# Nanobody substitutions against SdhE

The target is the bacterial FAD assembly factor SdhE.

Target sequence: MLELDAWLTLFLDTRHGELSVQQQAAFARLLEQDDMVLFDWFTGEQAPPDEFLDVVALIRSTRYPRP

Starting nanobody, numbered sequentially like the target: QVQLVESGGGLVQAGDSLRLSCAASGRTDSLKIMAWFRQAPGKEREFVAAIILILDVEYYADSVRGRFTISKDNAKNTVNLRMNSLKSEDTAIYYCAARVRLGGKRFSSTGGYDYWGQGTQVTVSS

Modelled complex:
């Protein structure tokens, strides 16, 4: 899914240094999730599991940064 | 286009160590994940290890965890696989793979990888 990969790429290119060691491990496991599952989490259609809550929140904020 | 060339394979004794290298050339700036797979005679190609290049985060198959280490060398556009405590079960052709997608596919899924090397033979004698 092009839109999903662009979102993830923007996040990594701009903010990967904000991830803790534990969040980096969670991010690696998150990348293995199916495209549709990831899209539902990033758009807010479904809540992610607890292990991904912080990482998903950071990824979502990349698309909607504060001025 | 990206080309991947593996090197470092050979014949070793059980318990030995070996270091494989995968040199990437061409338009390598698009690559997000690089991985090693292996294929033993009569078996399907199986996942060994992957690295998320920008994060330096490593991912291993259970069968090699603790014995193998994947790493990158940015100066040489090279990904290495250091294999310690080799077993006869590790005998296989080892393939380097690379993908431009970050997410949406398991690292163990061969269909997620866009580029493949020719393979290098590792033989562990018992």
């Amino acid at each position: 899914m092009l839109e999903l990969d662009a979102w993830l790429t923007l996040f990594l290119d701009t903010r990967h240094g904000e991830l803790s060691v534990q969040q980096q491990a969670a991010f690696a496991r998150l990348l293995e999730q199916d495209d549709m599952v990831l899209f539902d989490w990033f758009t807010g259609e479904q809540a992610p599991p607890d292990e991904f809550l912080d990482v998903v929140a950071l990824i979502r904020s990349t698309r909607y940064p504060r001025p | 286009q990206v080309q991947l060339v593996e090197s470092g394979g050979g014949l070793v004794q059980a318990g030995d160590s070996l270091r494989l290298s995968c040199a990437a050339s061409g338009r390598t700036d698009s690559l997000k994940i690089m991985a090693w797979f292996r294929q033993a005679p009569g078996k399907e190609r199986e996942f060994v290890a992957a690295i998320i290049l920008i994060l330096d985060v490593e991912y291993y198959a259970d069968s090699v965890r603790g014995r193998f280490t994947i790493s990158k060398d940015n100066a040489k556009n090279t990904v290495n696989l250091r294999m310690n405590s080799l077993k006869s079960e590790d005998t296989a052709i080892y393939y380097c793979a690379a993908r431009v997608r970050l997410g949406g596919k398991r690292f163990s899924s061969t269909g997620g990888y866009d580029y493949w090397g020719q393979g290098t033979q590792v033989t562990v004698s018992s």

All structures and effects on binding here are computed by a structure prediction model, not measured.

## Candidate 1: G103T/G104N

Problem: Is predicted binding preserved, improved or reduced following G103T/G104N in the binder's CDR3?

Solution: Improved. Position 103 keeps its backbone hydrogen bond to target D5, while the backbone of 104 switches partners from target L31 to D35. Replacing two flexible glycines may steady the loop, though neither substitution can be credited alone. This becomes the baseline.

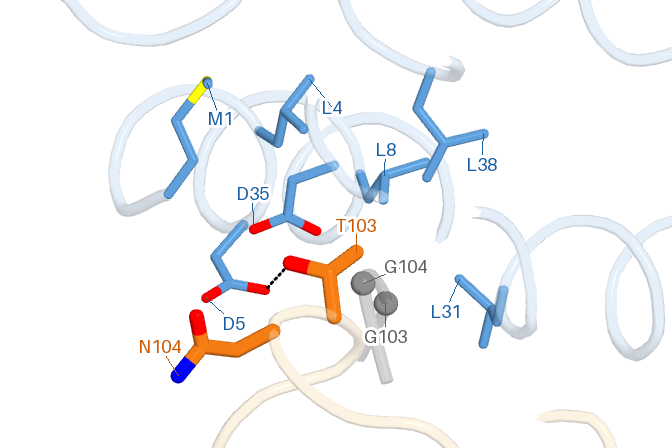
G103T/G104N near target D5, L31 and D35, with old side chains gray, new ones orange and target residues blue. The close-ups each come from a single predicted structure, whose polar contacts are dashed; a bond that most other predictions lack is treated as absent in the text.

## Candidate 2: R101S

Problem: How would you characterise the impact of R101S, in CDR3, on the modelled bound state?

Solution: It is destabilised. Arginine lies against target L2 and D5, whereas serine only grazes D5. New contacts form with target T9 and M1, but binder I52 loses target L31. In this setting, the lost reach and positive charge may matter. The baseline stands.

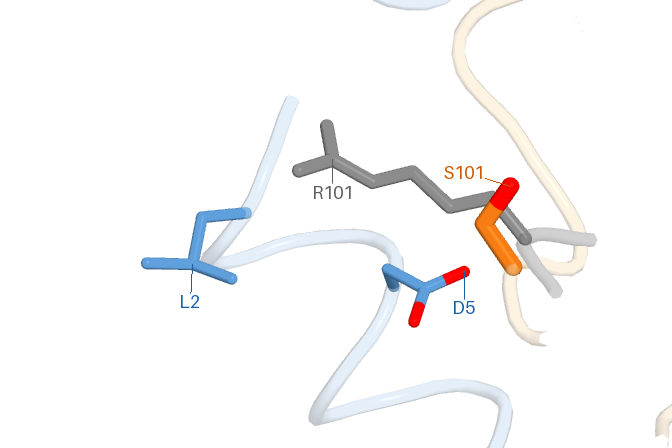
R101S beside target L2 and D5.

## Candidate 3: K32Y/R101S

Problem: Would you keep or drop the variant combining K32Y in CDR1 with R101S?

Solution: Drop it; predicted binding suffers. Lysine hardly reaches target T9, while tyrosine rests against it and hydrogen-bonds to target D13. S101 bonds to target D5 but lacks arginine's contact with L2. Binder V57 and Y59 gain contacts with target A28, yet losses at target L31 and E32 may outweigh these gains.

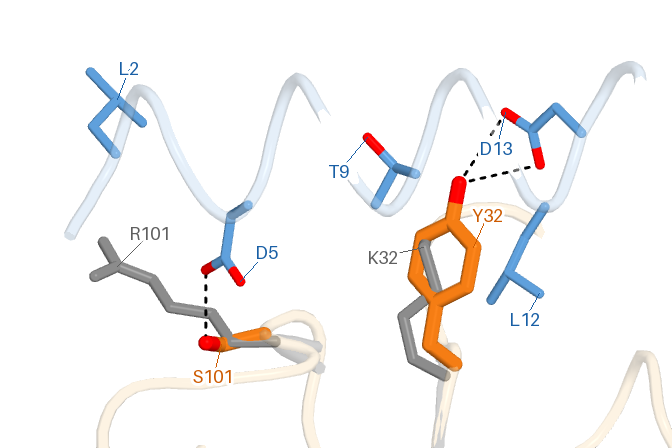
K32Y/R101S with target L2, D5, T9 and D13.

## Candidate 4: K32Y/R106K

Problem: Classify the predicted effect of K32Y in CDR1 plus R106K in CDR3 on affinity: enhancing, neutral or detrimental?

Solution: Detrimental. Y32 again adds contact with target T9 and a hydrogen bond to D13, and K106 touches target E32 as arginine does. These contacts do not explain the decline, and neither substitution is kept.

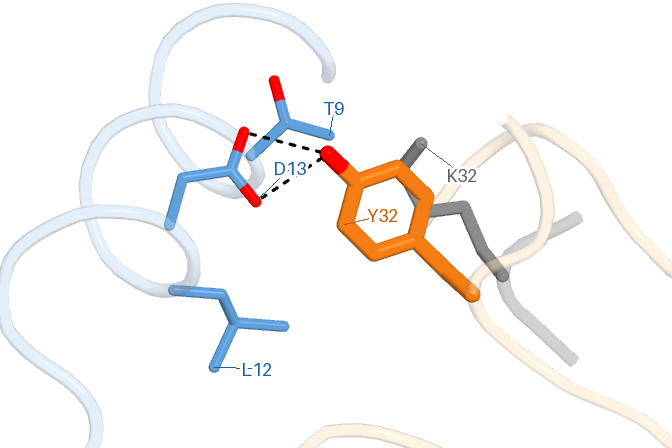
K32Y beside target T9, L12 and D13.

## Candidate 5: I52L

Problem: In your opinion, does I52L in CDR2 push predicted affinity up or down?

Solution: Up. Isoleucine touches target A28 and L31; leucine touches F27 and L31. Branching farther from the backbone probably suits this hydrophobic stretch of helix. Binder V57 shifts from target Q24 to A28, L55 picks up Q24, and K32 settles against target T9, although CDR3 loses contacts with target E32. I52L joins the baseline.

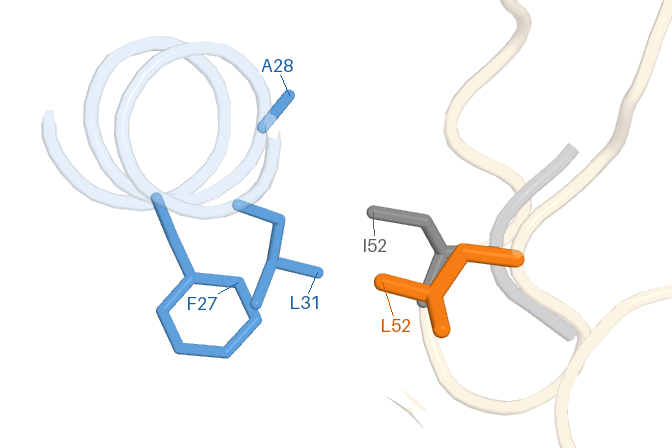
I52L with target F27, A28 and L31.

## Candidate 6: Y59W/T103Q

Problem: Label Y59W in CDR2 plus T103Q in CDR3 as a predicted gain, loss or neutral change for binding.

Solution: A large loss. W59 retains tyrosine's contacts with target A28 and E32 and adds L31. Q103 reaches target L8, Q33, D35 and L38 but gives up threonine's side-chain hydrogen bond to D5. Binder L55 loses target F27, and N104 loses target D35. The bulkier pair may displace useful contacts, so the baseline stays.

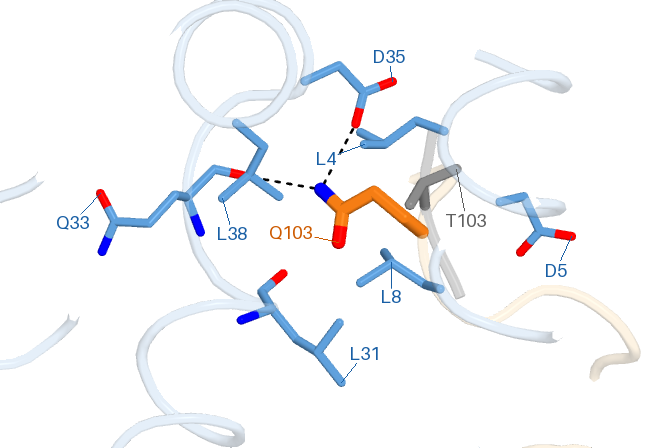
T103Q among target L4, D5, L8, Q33, D35 and L38.

## Candidate 7: I54L

Problem: Does I54L in CDR2 preserve, improve or reduce predicted binding?

Solution: It reduces it sharply. Both side chains meet target L12 and H16, and the only contact lost is between binder K32 and target T9. That hardly explains so large a fall, though isoleucine's exact shape may matter. I54 stays.

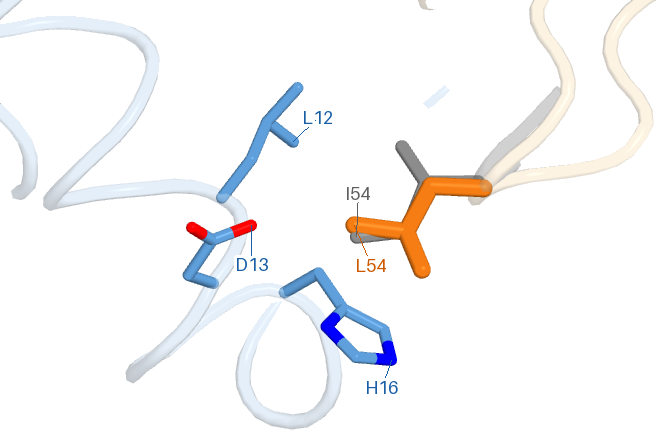
I54L beside target L12, D13 and H16.

## Candidate 8: I54V/Y59L

Problem: What does the CDR2 pair I54V/Y59L do to the modelled bound state?

Solution: It destabilises it. The shorter valine keeps target H16 but loses L12. L59 only brushes target A28, giving up tyrosine's hydrogen bond there and its contact with E32. CDR3 regains contacts with target E32 but loses L4. Thinner packing may be responsible, and the pair is discarded.

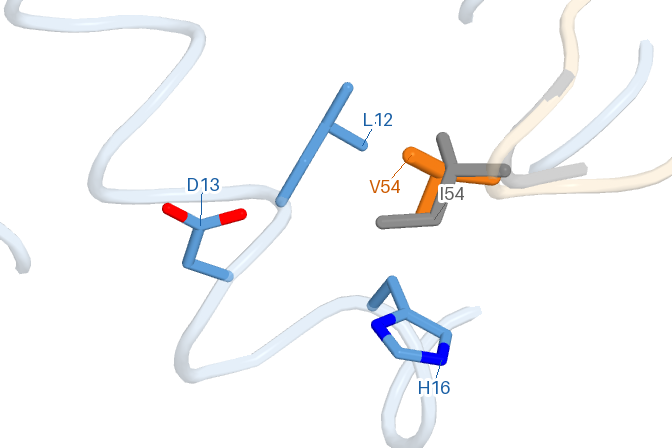
I54V near target L12 and H16.

## Candidate 9: Y59T/L102T

Problem: Would you keep or drop Y59T in CDR2 together with L102T in CDR3?

Solution: Drop it; predicted binding suffers badly. In the baseline, Y59 covers target A28 and E32, and L102 sits against target L8 and L12. Two small polar threonines plausibly leave too little hydrophobic surface, but the model cannot place this variant reliably, so its contacts are unknown.

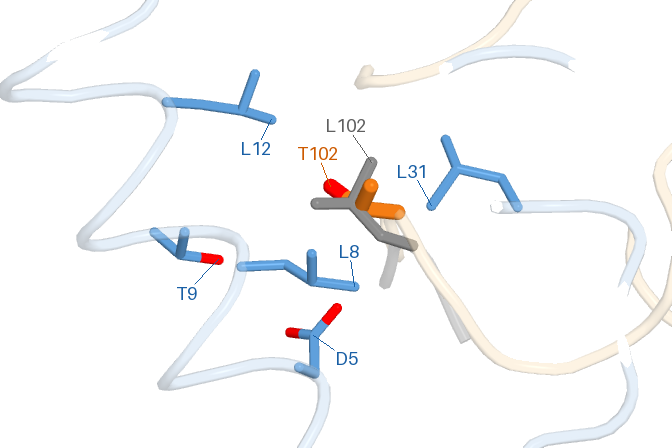
L102T with target D5, L8 and L12.

## Candidate 10: I54A/R101N

Problem: Is I54A in CDR2 with R101N in CDR3 enhancing, neutral or detrimental for predicted affinity?

Solution: Strongly detrimental. Alanine retains target L12 but loses H16, and asparagine retains target D5 but loses L2. The sensitivity of position 54 makes alanine a suspect, although this pair cannot separate the effects. The baseline is unchanged.

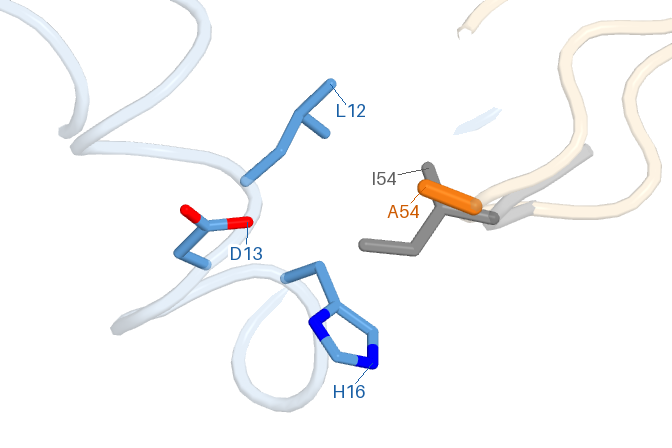
I54A near target L12 and H16.

## Candidate 11: R106K

Problem: Which way do you think R106K in CDR3 moves predicted affinity, up or down?

Solution: Neither direction, it seems. In this baseline, arginine hydrogen-bonds to the backbone of target E32 and forms a salt bridge with D34. Lysine only skims D34, suggesting that these bonds contribute little. With nothing gained, R106 remains.

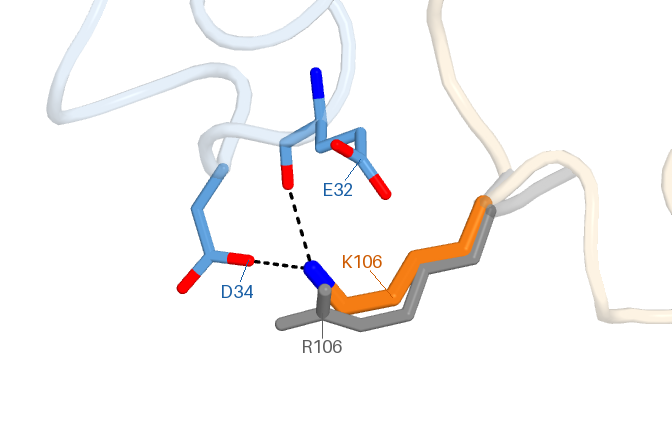
R106K beside target E32 and D34.

## Candidate 12: R101S/N104G

Problem: Label the CDR3 variant R101S/N104G as gain, loss or neutral for predicted binding.

Solution: Gain. Serine again gives up target L2 and makes only slight contact with D5, while the restored G104 keeps the backbone hydrogen bond to target D35. The contacts do not explain the improvement. R101S alone was unfavourable earlier, so its effect may depend on glycine's flexibility or on the binder's L52. Both substitutions enter the baseline.

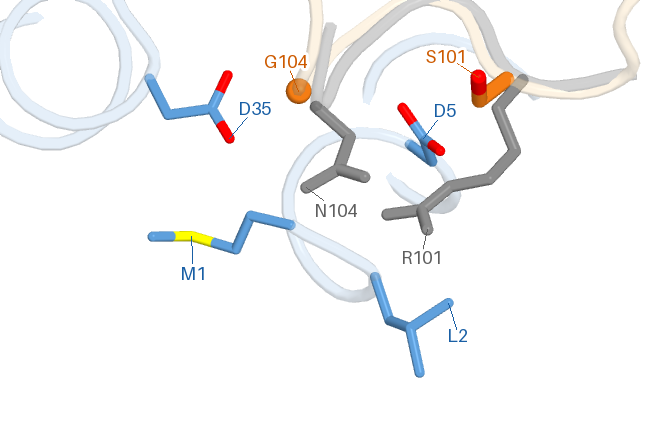
R101S/N104G with target M1, L2, D5 and D35.

## Candidate 13: T103R/F107Y

Problem: Following T103R/F107Y in CDR3, is predicted binding preserved, improved or reduced?

Solution: Greatly reduced, and no dependable binding geometry emerges. Baseline T103 touches target L4 and hydrogen-bonds to D5 and the M1 backbone, while F107 rests on target L31. Arginine may be too long, or tyrosine's hydroxyl may suit the hydrophobic contact poorly. Neither is adopted.

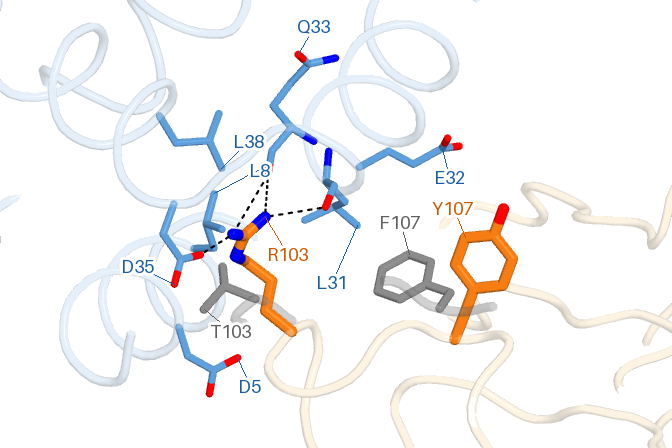
T103R/F107Y near target D5, L8, L31 and E32.

## Candidate 14: L102F/T103Y

Problem: How would you describe the impact of L102F/T103Y, in CDR3, on the modelled bound state?

Solution: It is severely destabilised, leaving the binder's placement uncertain. Baseline L102 and T103 both hydrogen-bond through their backbones to target D5 and together cover L4, L8 and L12. Two adjacent rings may crowd this arrangement, though neither can be blamed individually. The baseline holds.

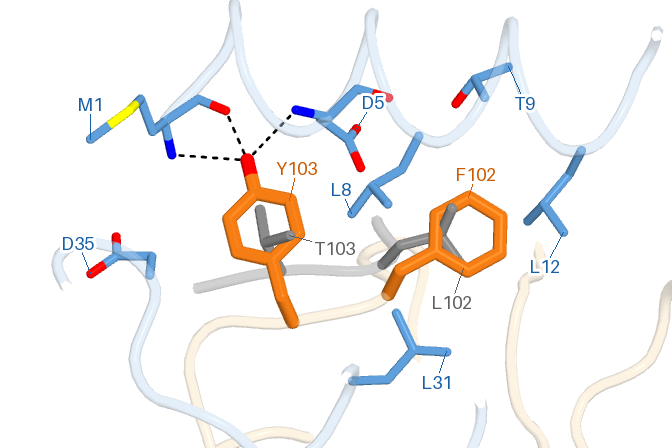
L102F/T103Y near target D5, L8, L12 and L31.

## Candidate 15: I54H/L55H

Problem: Keep or drop the CDR2 variant I54H/L55H?

Solution: Drop it; predicted binding suffers greatly. Baseline I54 and L55 together cover target L12, H16, Q24 and F27. More polar histidines probably match this partly hydrophobic surface poorly, but the model gives no trustworthy complex to check.

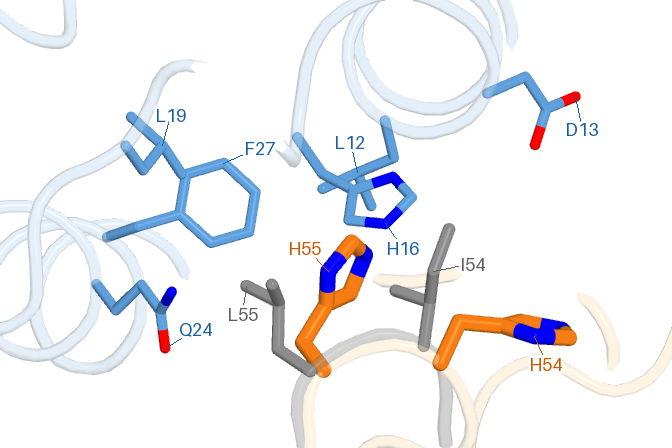
I54H/L55H laid onto the earlier design's pose, near target L12, H16, Q24 and F27.

## Candidate 16: Y59P/L102Y

Problem: Classify Y59P in CDR2 plus L102Y in CDR3 for predicted affinity: enhancing, neutral or detrimental?

Solution: Neutral. Proline loses tyrosine's hold on target A28 and E32. Y102 keeps leucine's contacts with target D5, L8 and L12 and adds L31, so a ring can fit here. Binder D56 and V57 gain target Q24, while R106 loses its polar bonds. Gains and losses may cancel, and the baseline stays.

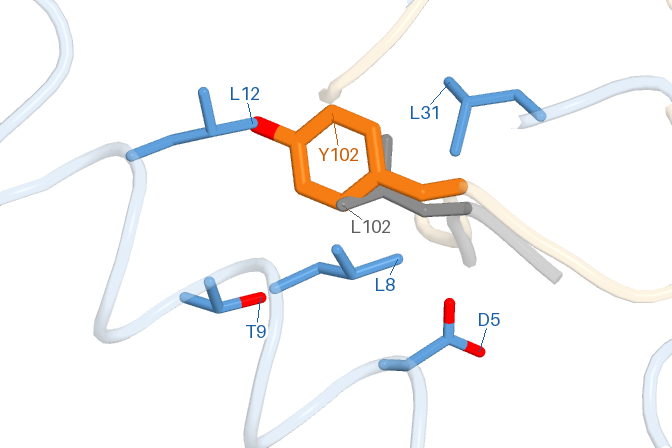
L102Y among target D5, L8, L12 and L31.

## Candidate 17: Y59W/F107K

Problem: What is your view: does Y59W in CDR2 with F107K in CDR3 push predicted affinity up or down?

Solution: Far down. W59 loses tyrosine's contacts with target A28 and scarcely meets E32. K107 finds no lasting partner, whereas phenylalanine covers target L31. Binder V57 gains target Q24, but weaker contact along this helix probably outweighs that. The pair is dropped.

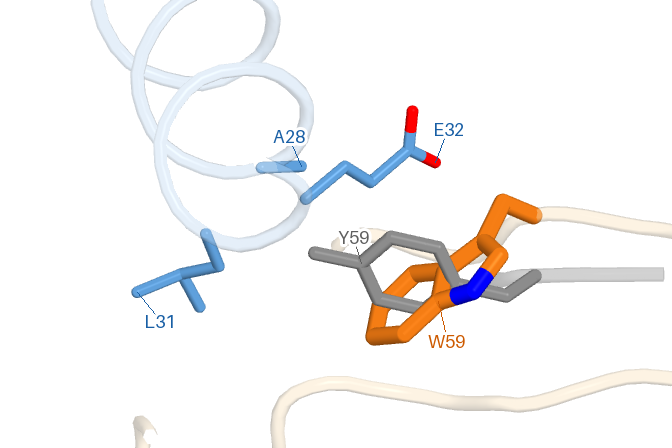
Y59W beside target A28, L31 and E32.

## The resulting design

Candidate 12 is the best overall, differing from the start by I52L/R101S/G103T. Its predicted binding is far better than the starting nanobody's, and its interface is modelled with moderate confidence.

Final sequence: QVQLVESGGGLVQAGDSLRLSCAASGRTDSLKIMAWFRQAPGKEREFVAAILLILDVEYYADSVRGRFTISKDNAKNTVNLRMNSLKSEDTAIYYCAARVSLTGKRFSSTGGYDYWGQGTQVTVSS

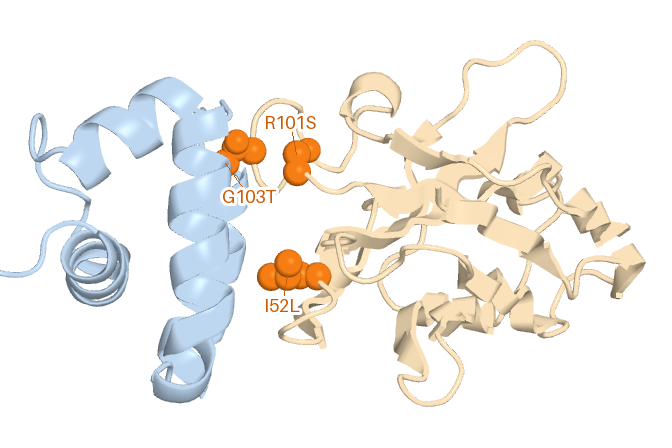
The final complex, with the target pale blue, the binder pale orange and side chains that differ from the start as orange spheres.

## What the predictions favor against SdhE

The predictions favor hydrophobic side chains against the target's helices. In CDR2, that means L52 against target F27, I54 against target L12 and H16, and L55 against target H16, Q24 and F27. In CDR3, L102 covers target L8 and L12, and F107 covers target L31. Binder Y59 engages target A28 and E32, but proline there is tolerated when paired with Y102.

Polar anchoring comes from CDR3. The backbones of binder 102 and 103 bond to target D5, as does the compact T103 side chain, and the backbone of 104 bonds to target D35. S101 is favored alongside G104 and L52, while R106's salt bridge appears dispensable.

The predictions argue against replacing binder I54, even with leucine. Enlarging T103, replacing F107, or introducing Y32 or W59 also fares poorly, though each appears only in pairs. Extra contacts alone are no assurance of better predicted binding.